A minibinder against a Microgenomates antitoxin

Our starting design is an 89-residue minibinder that lays a four-stranded sheet and a helix against an antitoxin from the Microgenomates group.

The target sequence is MPIKKTSSSDLIVKDPEILGGTPVITGTRIPVTLLARLLRVGYSDKIINYEYPSLTMEKILAFKKLIDGGYRVSASR

The binder starts as MDEEKVRKILEEQGFKNIEIEYDPINDMFFVKAELPRHKKDDPNEEGLVVYNFVAYEKDGYLVIELIEISKAAEPYEPFPIKKAEIKLD

Predicted starting complex, target first:
């Protein structure tokens, strides 16, 4: 079984029917900028999943790997 | 649209303990706010349930759109509306 790398095209989607077309984590309604902010301020993966159940631990891990690989989300605060 | 206008509109709708943060990338607000809801197994018991929204302006309306319901909300009656449009006049 091939090991999937994380890329923005696989994890991040835009749909005009979801939050006005805001980029979200695939399979969720969670804005990319929101997840990035939660991680930056230090929320644990478990707390994030509790607050946003669609953000499975696999999706949070995949996003962290994308960030580690150089994906940039601008800081708003 | 400024944060205080969003806060005032949400207060008028009955939301409490409103936390608002601006997202300049998407030109929208992340909103965490509480609303009184009854428990599913005891309609006479009421608690403040935390909800997470985005809020943005479109075509003269404030659009408030639910992000997701947390696990903490599970014992309470569900929030019935995923999206609301409030005319700004």
């Amino acid at each position: 079984m091939p090991i999937k790398k994380t890329s923005s095209s696989d994890l991040i989607v835009k749909d005009p029917e979801i939050l006005g077309g805001t980029p979200v984590i695939t399979g969720t309604r969670i804005p990319v900028t929101l997840l990035a902010r939660l991680l930056r301020v230090g929320y644990s993966d478990k707390i994030i999943n509790y607050e946003y159940p669609s953000l499975t631990m696999e999706k949070i891990l995949a996003f962290k790997k994308l960030i580690d690989g150089g994906y940039r989300v601008s800081a708003s605060r | 649209m400024d944060e205080e206008k969003v806060r005032k509109i949400l207060e008028e709708q009955g939301f409490k303990n409103i936390e608002i943060e601006y997202d300049p990338i998407n030109d929208m607000f992340f909103v965490k706010a509480e609303l009184p809801r009854h428990k599913k197994d005891d309609p006479n018991e009421e608690g403040l349930v935390v909800y997470n929204f985005v809020a943005y302006e479109k075509d003269g309306y404030l659009v408030i759109e639910l992000i997701e319901i947390s696990k903490a909300a599970e014992p309470y009656e569900p929030f019935p509306i995923k999206k609301a449009e409030i005319k700004l006049d």

The binder's first two strands and the loop between them face the helix carrying target Thr33, Leu34 and Arg37. Its fourth strand makes backbone hydrogen bonds to target Arg29, while its third strand and second helix reach the stretch from target Asn49 to Pro53. Every structure and every effect on binding here comes from computation, not experiment. We compare each design with the baseline, the best design so far.

We begin with leucine in place of Glu21 and isoleucine in place of Leu66. All told, predicted binding is about the same, so the baseline stays. Leucine still rests against target Arg37 but cannot form the salt bridge, which suggests that this charge pair is dispensable. Position 66 bonds to target Arg29 through its backbone, as isoleucine does too.

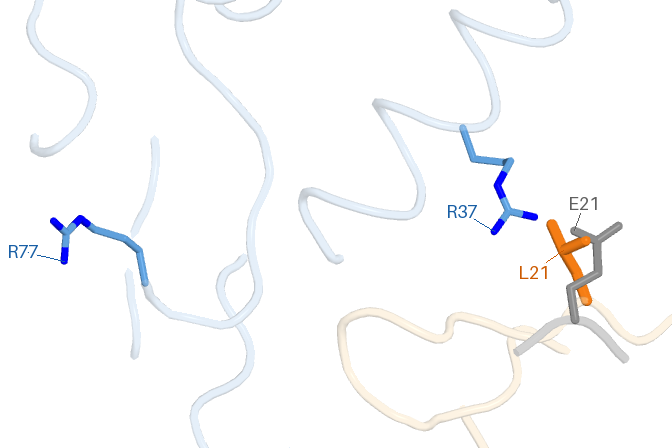
Leucine in place of Glu21 near target Arg37 and Arg77, with the old side chain gray, the new one orange and the target blue. These views use one predicted model apiece and draw its polar contacts as dashes; some don't hold up in repeat predictions, and the text doesn't count them.

Next come glutamine in place of Asn26, valine in place of Phe30 and leucine in place of Glu68. These are expected to leave a far weaker binder, and the model cannot place it reliably. In the baseline, Asn26 hydrogen-bonds to target Thr33, Phe30 covers target Pro31, Thr33 and Leu34, and Glu68 bonds to target Ser54. With three contact points altered together, we cannot single one out.

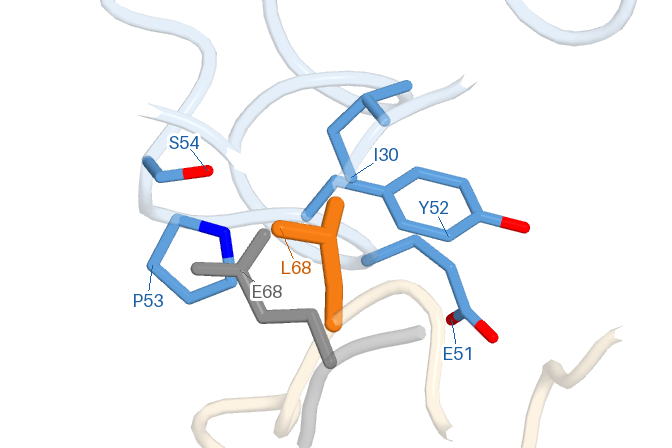
Leucine in place of Glu68, laid onto the earlier pose, by target Ile30, Tyr52, Pro53 and Ser54.

Now take tyrosine in place of Phe30 and methionine in place of Glu68. The predicted effect on affinity is strongly detrimental. Tyrosine gains hydrogen bonds to target Thr33 and Leu34, but methionine gives up those to target Ser54, and binder Asn52 lets go of target Glu51 and Tyr52. A hydroxyl may sit poorly on a largely nonpolar patch, or methionine may disturb its neighbors.

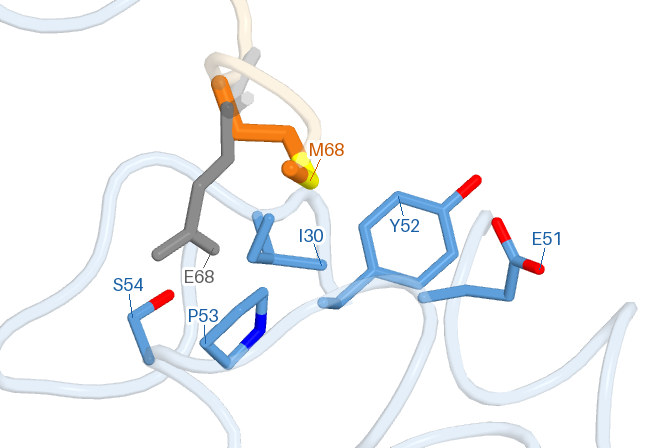
Methionine in place of Glu68, with target Ile30 and Glu51 through Ser54.

With leucine in place of Pro24, serine in place of Ile25 and glutamate in place of Ile67, predicted affinity goes down. Leucine finds target Arg77, but serine only grazes target Thr33 and Ser74, where isoleucine fitted snugly. Glutamate keeps the backbone bond to target Arg29 while losing target Ile30 and Tyr52. Shedding hydrophobic contact in two places is a plausible cause.

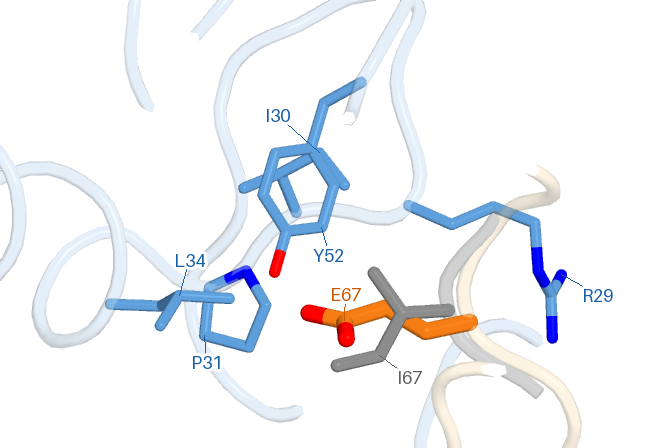
Glutamate in place of Ile67, among target Arg29, Ile30, Pro31, Leu34 and Tyr52.

Consider alanine in place of Glu21, isoleucine in place of Asn52 and alanine in place of Ile69. This variant is modelled as about equal to the baseline, which we keep. The salt bridge to target Arg37 again disappears without evident cost. Isoleucine stays against target Tyr52 without asparagine's hydrogen bonds, and Ile69 had little contact to lose.

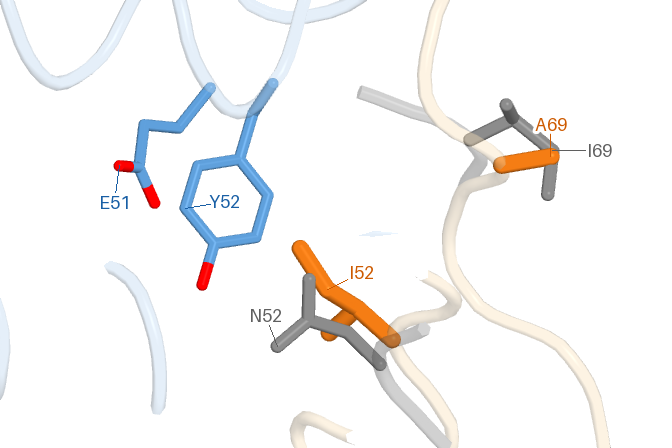
Isoleucine in place of Asn52 and alanine in place of Ile69, near target Glu51 and Tyr52.

Here is a single substitution, aspartate in place of Pro75. It is predicted to bind more strongly and becomes the baseline. Neither residue makes a lasting contact with the target, so the contacts do not explain the gain. Removing a proline might relax the binder's second helix, but that is conjecture.

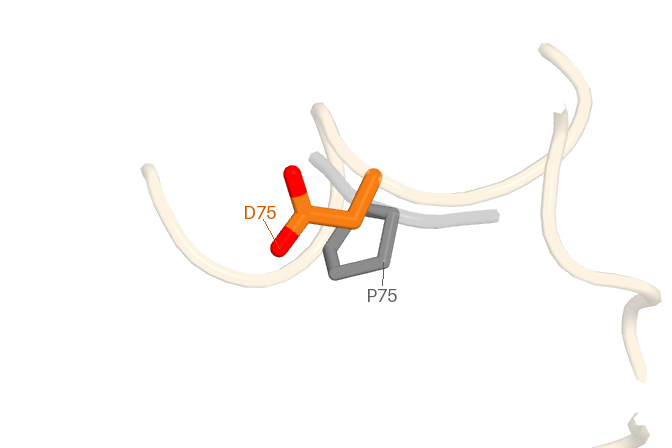
Aspartate in place of Pro75, with no target residue close enough to draw.

Swapping in aspartate in place of Glu65 and valine in place of Lys71 is expected to give a far weaker binder. Aspartate keeps the salt bridge to target Arg29 but, one carbon shorter, misses the backbone of target Leu19. Binder Val54 and Tyr56 also slip off that leucine. Valine retains target Pro53 but loses lysine's hydrogen bonds to target Asn49 and Tyr50, so either substitution could be responsible.

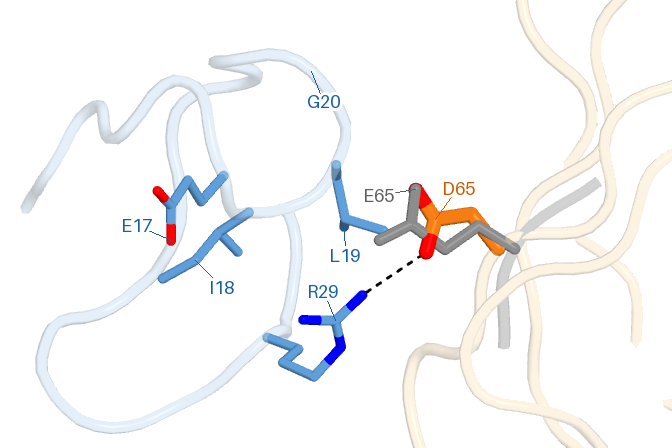
Aspartate in place of Glu65, beside target Leu19, Gly20 and Arg29.

Then we have proline in place of Ser70, and its computed effect on affinity is detrimental. Serine lay against target Glu51, which proline does not. Binder Ile67 also loses its backbone bond to target Arg29, and binder Lys71 its bond to target Asn49. Proline's rigid ring probably distorts the loop joining the fourth strand to the helix.

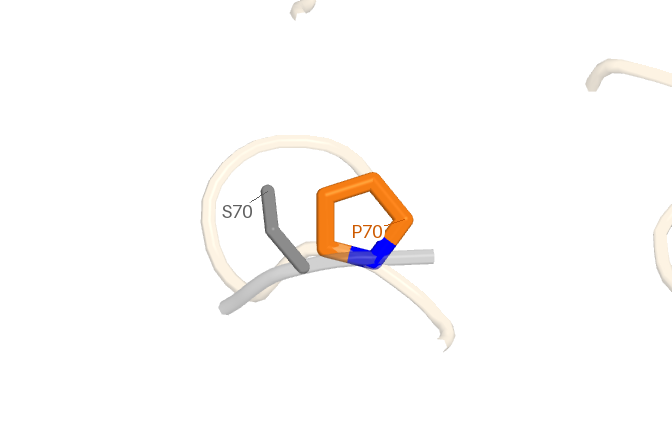
Proline in place of Ser70, with the old binder laid onto the new pose and no target residue close enough to draw.

For leucine in place of Phe30 and serine in place of Ile69, predicted affinity stays roughly flat, and the baseline stands. Leucine merely brushes target Leu34, far short of the ring's coverage, but binder Met28 now reaches target Pro31 and may compensate. Serine, like the isoleucine before it, hardly meets the target.

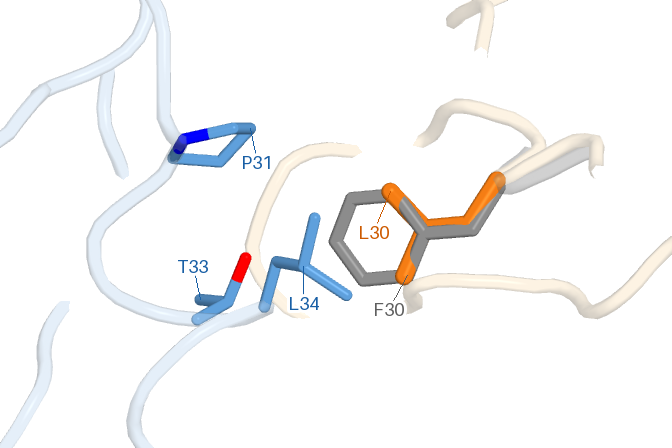
Leucine in place of Phe30, facing target Pro31, Thr33 and Leu34.

The next design has phenylalanine in place of Lys32, lysine in place of Leu66 and aspartate in place of Ser70. It is modelled as a far weaker binder than the baseline, with no dependable placement on the target. Lys32 and Ser70 both lay near target Glu51, so removing a positive charge and adding a negative one may be unfavorable. Lysine at 66 could also be repelled by target Arg29.

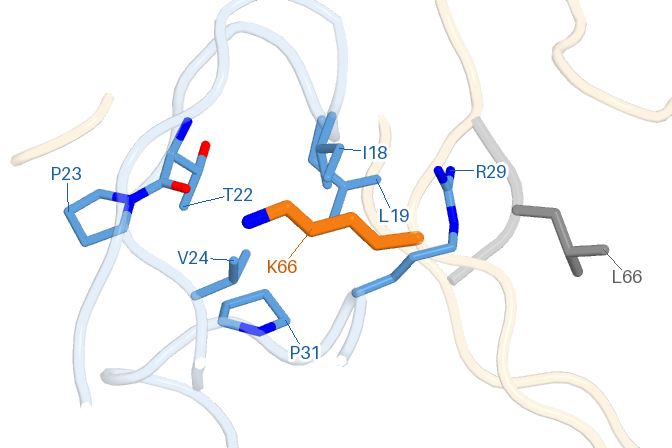
Lysine in place of Leu66, laid onto the earlier pose, near target Leu19, Thr22, Arg29 and Pro31.

Now we try threonine in place of Val50 and serine in place of Glu68. Taken together, they are predicted to strengthen binding, and both enter the baseline. Serine trades glutamate's bonds to target Ser54 for one to the backbone of target Glu51, and stays against target Tyr52. Threonine just skims target Glu51, while binder Ile67 gains target Leu19 and Arg29. A small, neutral hydroxyl may suit this acidic neighborhood, though we cannot divide the credit.

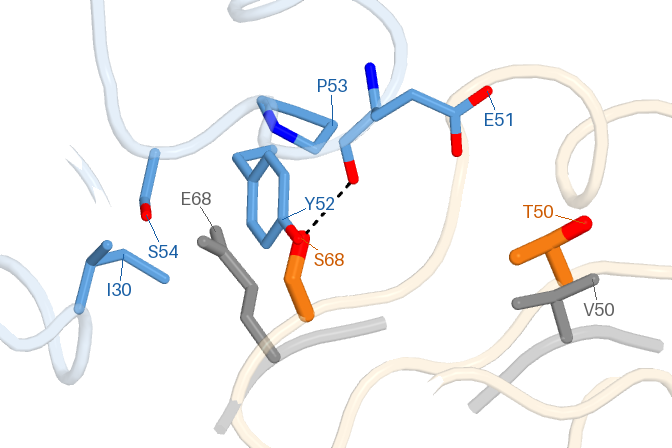
Serine in place of Glu68 and threonine in place of Val50, with target Ile30 and Glu51 through Ser54.

Introducing glutamate in place of Lys32, threonine in place of Val54 and arginine in place of Lys71 should, by the model, leave a far weaker binder. Glutamate brings a negative charge up to target Glu51, where repulsion is likely. Threonine keeps target Leu19 but loses target Pro31, and binder Tyr56 and Ile67 both come off that leucine. Arginine holds target Tyr50 much as lysine did.

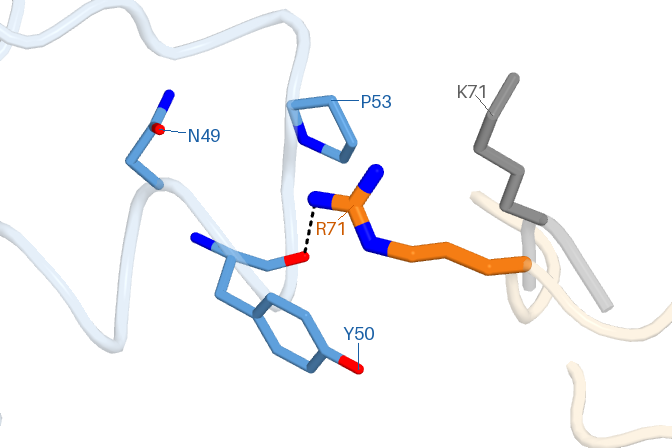
Arginine in place of Lys71, with the old binder laid onto the new pose, near target Asn49, Tyr50 and Pro53.

What about leucine in place of Phe30, tyrosine in place of Glu65 and arginine in place of Ala72? The expected effect on affinity is severely detrimental, and no trustworthy pose emerges. Leucine at 30 was tolerated earlier, on another baseline, so suspicion leans toward the other two. Tyrosine cannot make glutamate's salt bridge to target Arg29, and arginine adds bulk where alanine sat against target Tyr50.

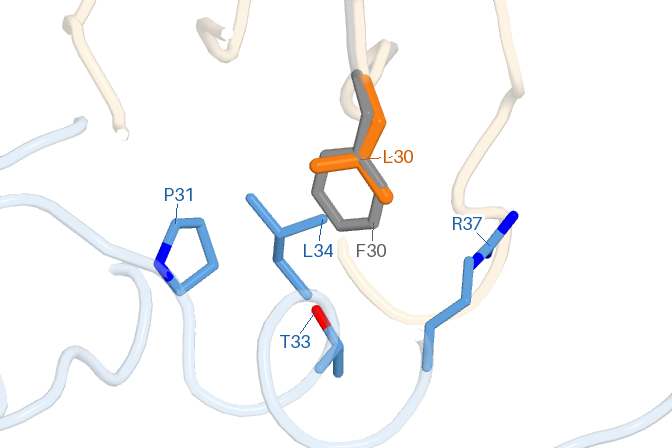
Leucine in place of Phe30, laid onto the earlier pose, by target Pro31, Thr33, Leu34 and Arg37.

With serine in place of Glu19, glutamine in place of Met28 and serine in place of Ile69, predicted affinity goes up, and all three carry forward. Glutamine keeps methionine's contact with target Thr22 and adds a hydrogen bond, as an amide beside a hydroxyl can. Binder Lys32 forms a salt bridge with target Glu51, and binder Tyr56 bonds to target Gly20. Neither serine engages the target much, so glutamine is the likeliest contributor, although it is not tested alone.

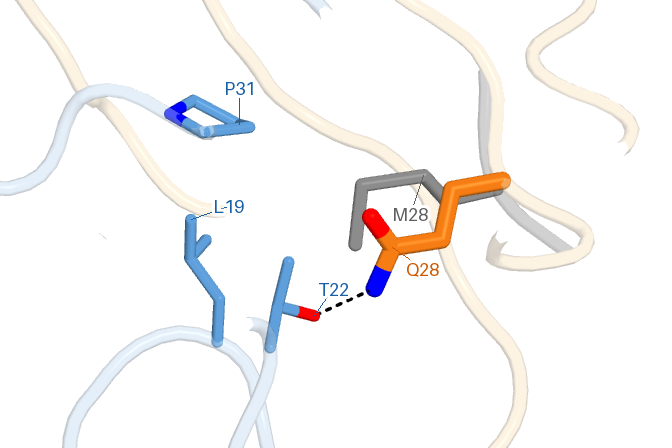
Glutamine in place of Met28, near target Leu19, Thr22 and Pro31.

At the same position, take tyrosine in place of Gln28. This variant is computed to be a far weaker binder than the baseline. The ring still touches target Thr22, but the hydrogen bond is gone. Binder Val54 loses target Pro31, and binder Tyr56 loses target Leu19 and Gly20. Since methionine also lacked that bond, the size of the drop suggests crowding by a rigid ring.

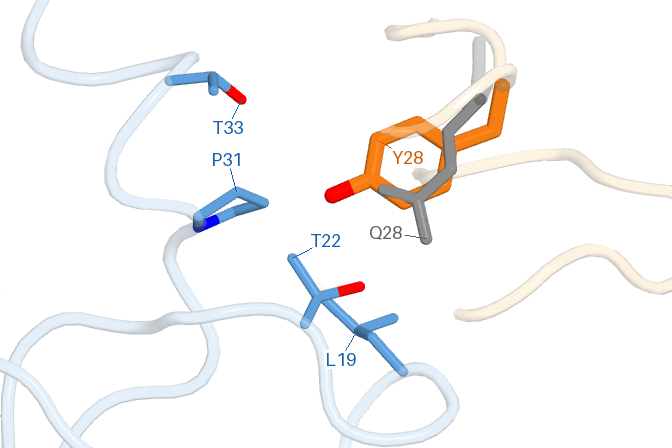
Tyrosine in place of Gln28, among target Leu19, Thr22, Pro31 and Thr33.

We turn to aspartate in place of Glu65 and aspartate in place of Ala72. All told, the variant is predicted to bind far more weakly. Once again Asp65 keeps the salt bridge to target Arg29 but misses the backbone of target Leu19, and binder Tyr56 leaves that leucine. Asp72 gives up only a faint touch on target Tyr50. The repetition suggests that length matters at 65, beyond charge alone.

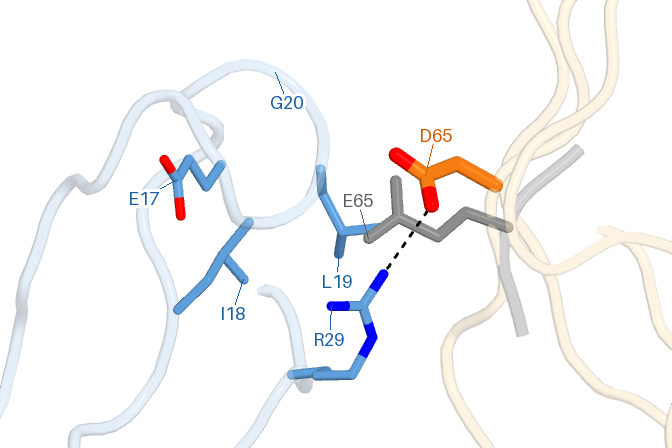
Aspartate in place of Glu65, with target Glu17 through Gly20 and Arg29.

Putting glycine in place of Asn52, arginine in place of Lys71 and glutamate in place of Ala72 is expected to leave a weaker binder. Arginine hydrogen-bonds to target Asn49 and glutamate to target Tyr50, yet glycine abandons target Glu51 and Tyr52 altogether. Isoleucine at 52 kept the tyrosine contact and was tolerated, so lost packing, or a strand loosened by glycine, may outweigh the new bonds.

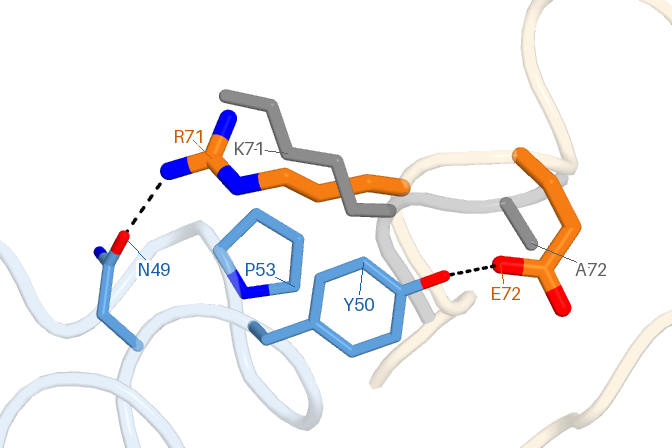
Arginine in place of Lys71 and glutamate in place of Ala72, beside target Asn49, Tyr50 and Pro53.

The best design overall therefore carries Ser19, Gln28, Thr50, Ser68, Ser69 and Asp75. It is predicted to bind far better than the start, with a confidently modelled interface.

Its sequence is MDEEKVRKILEEQGFKNISIEYDPINDQFFVKAELPRHKKDDPNEEGLVTYNFVAYEKDGYLVIELISSSKAAEDYEPFPIKKAEIKLD

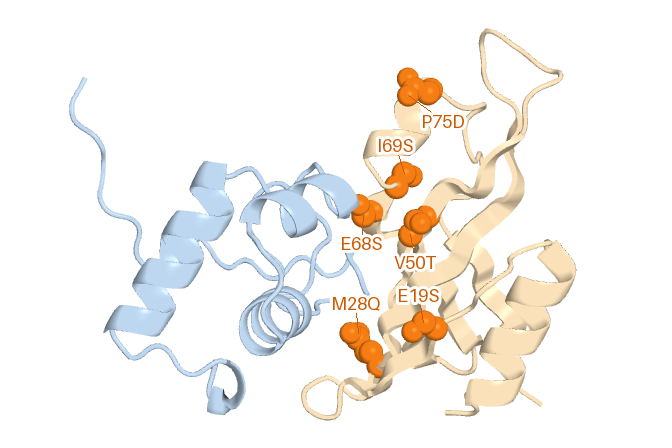
The whole final complex, with the target pale blue, the binder pale orange and the side chains that differ from the start as orange spheres.

So what does this target want? The predictions favor a nonpolar core, with binder Phe30 over target Pro31, Thr33 and Leu34, Val54 and Tyr56 around target Leu19, Ile67 against target Leu19 and Ile30, and Ile25 on target Thr33 and Ser74. Around it they favor polar side chains of suitable reach. Binder Asp23 and Asn26 bond to target Thr33, Gln28 to target Thr22, and Glu65 spans target Arg29 and the backbone of Leu19.

Near target Glu51, they favor lysine at binder position 32, a small hydroxyl at 68, and a side chain at 52 that can rest on target Tyr52. Binder Lys71 holds target Tyr50, and aspartate is preferred to proline at 75, while positions 21 and 69 look permissive. The clearest things to avoid are tyrosine at 28 and proline at 70, each tested alone. From combined substitutions, the predictions also argue against a shortened acid at 65, a negative charge at 32 or 67, and glycine at 52.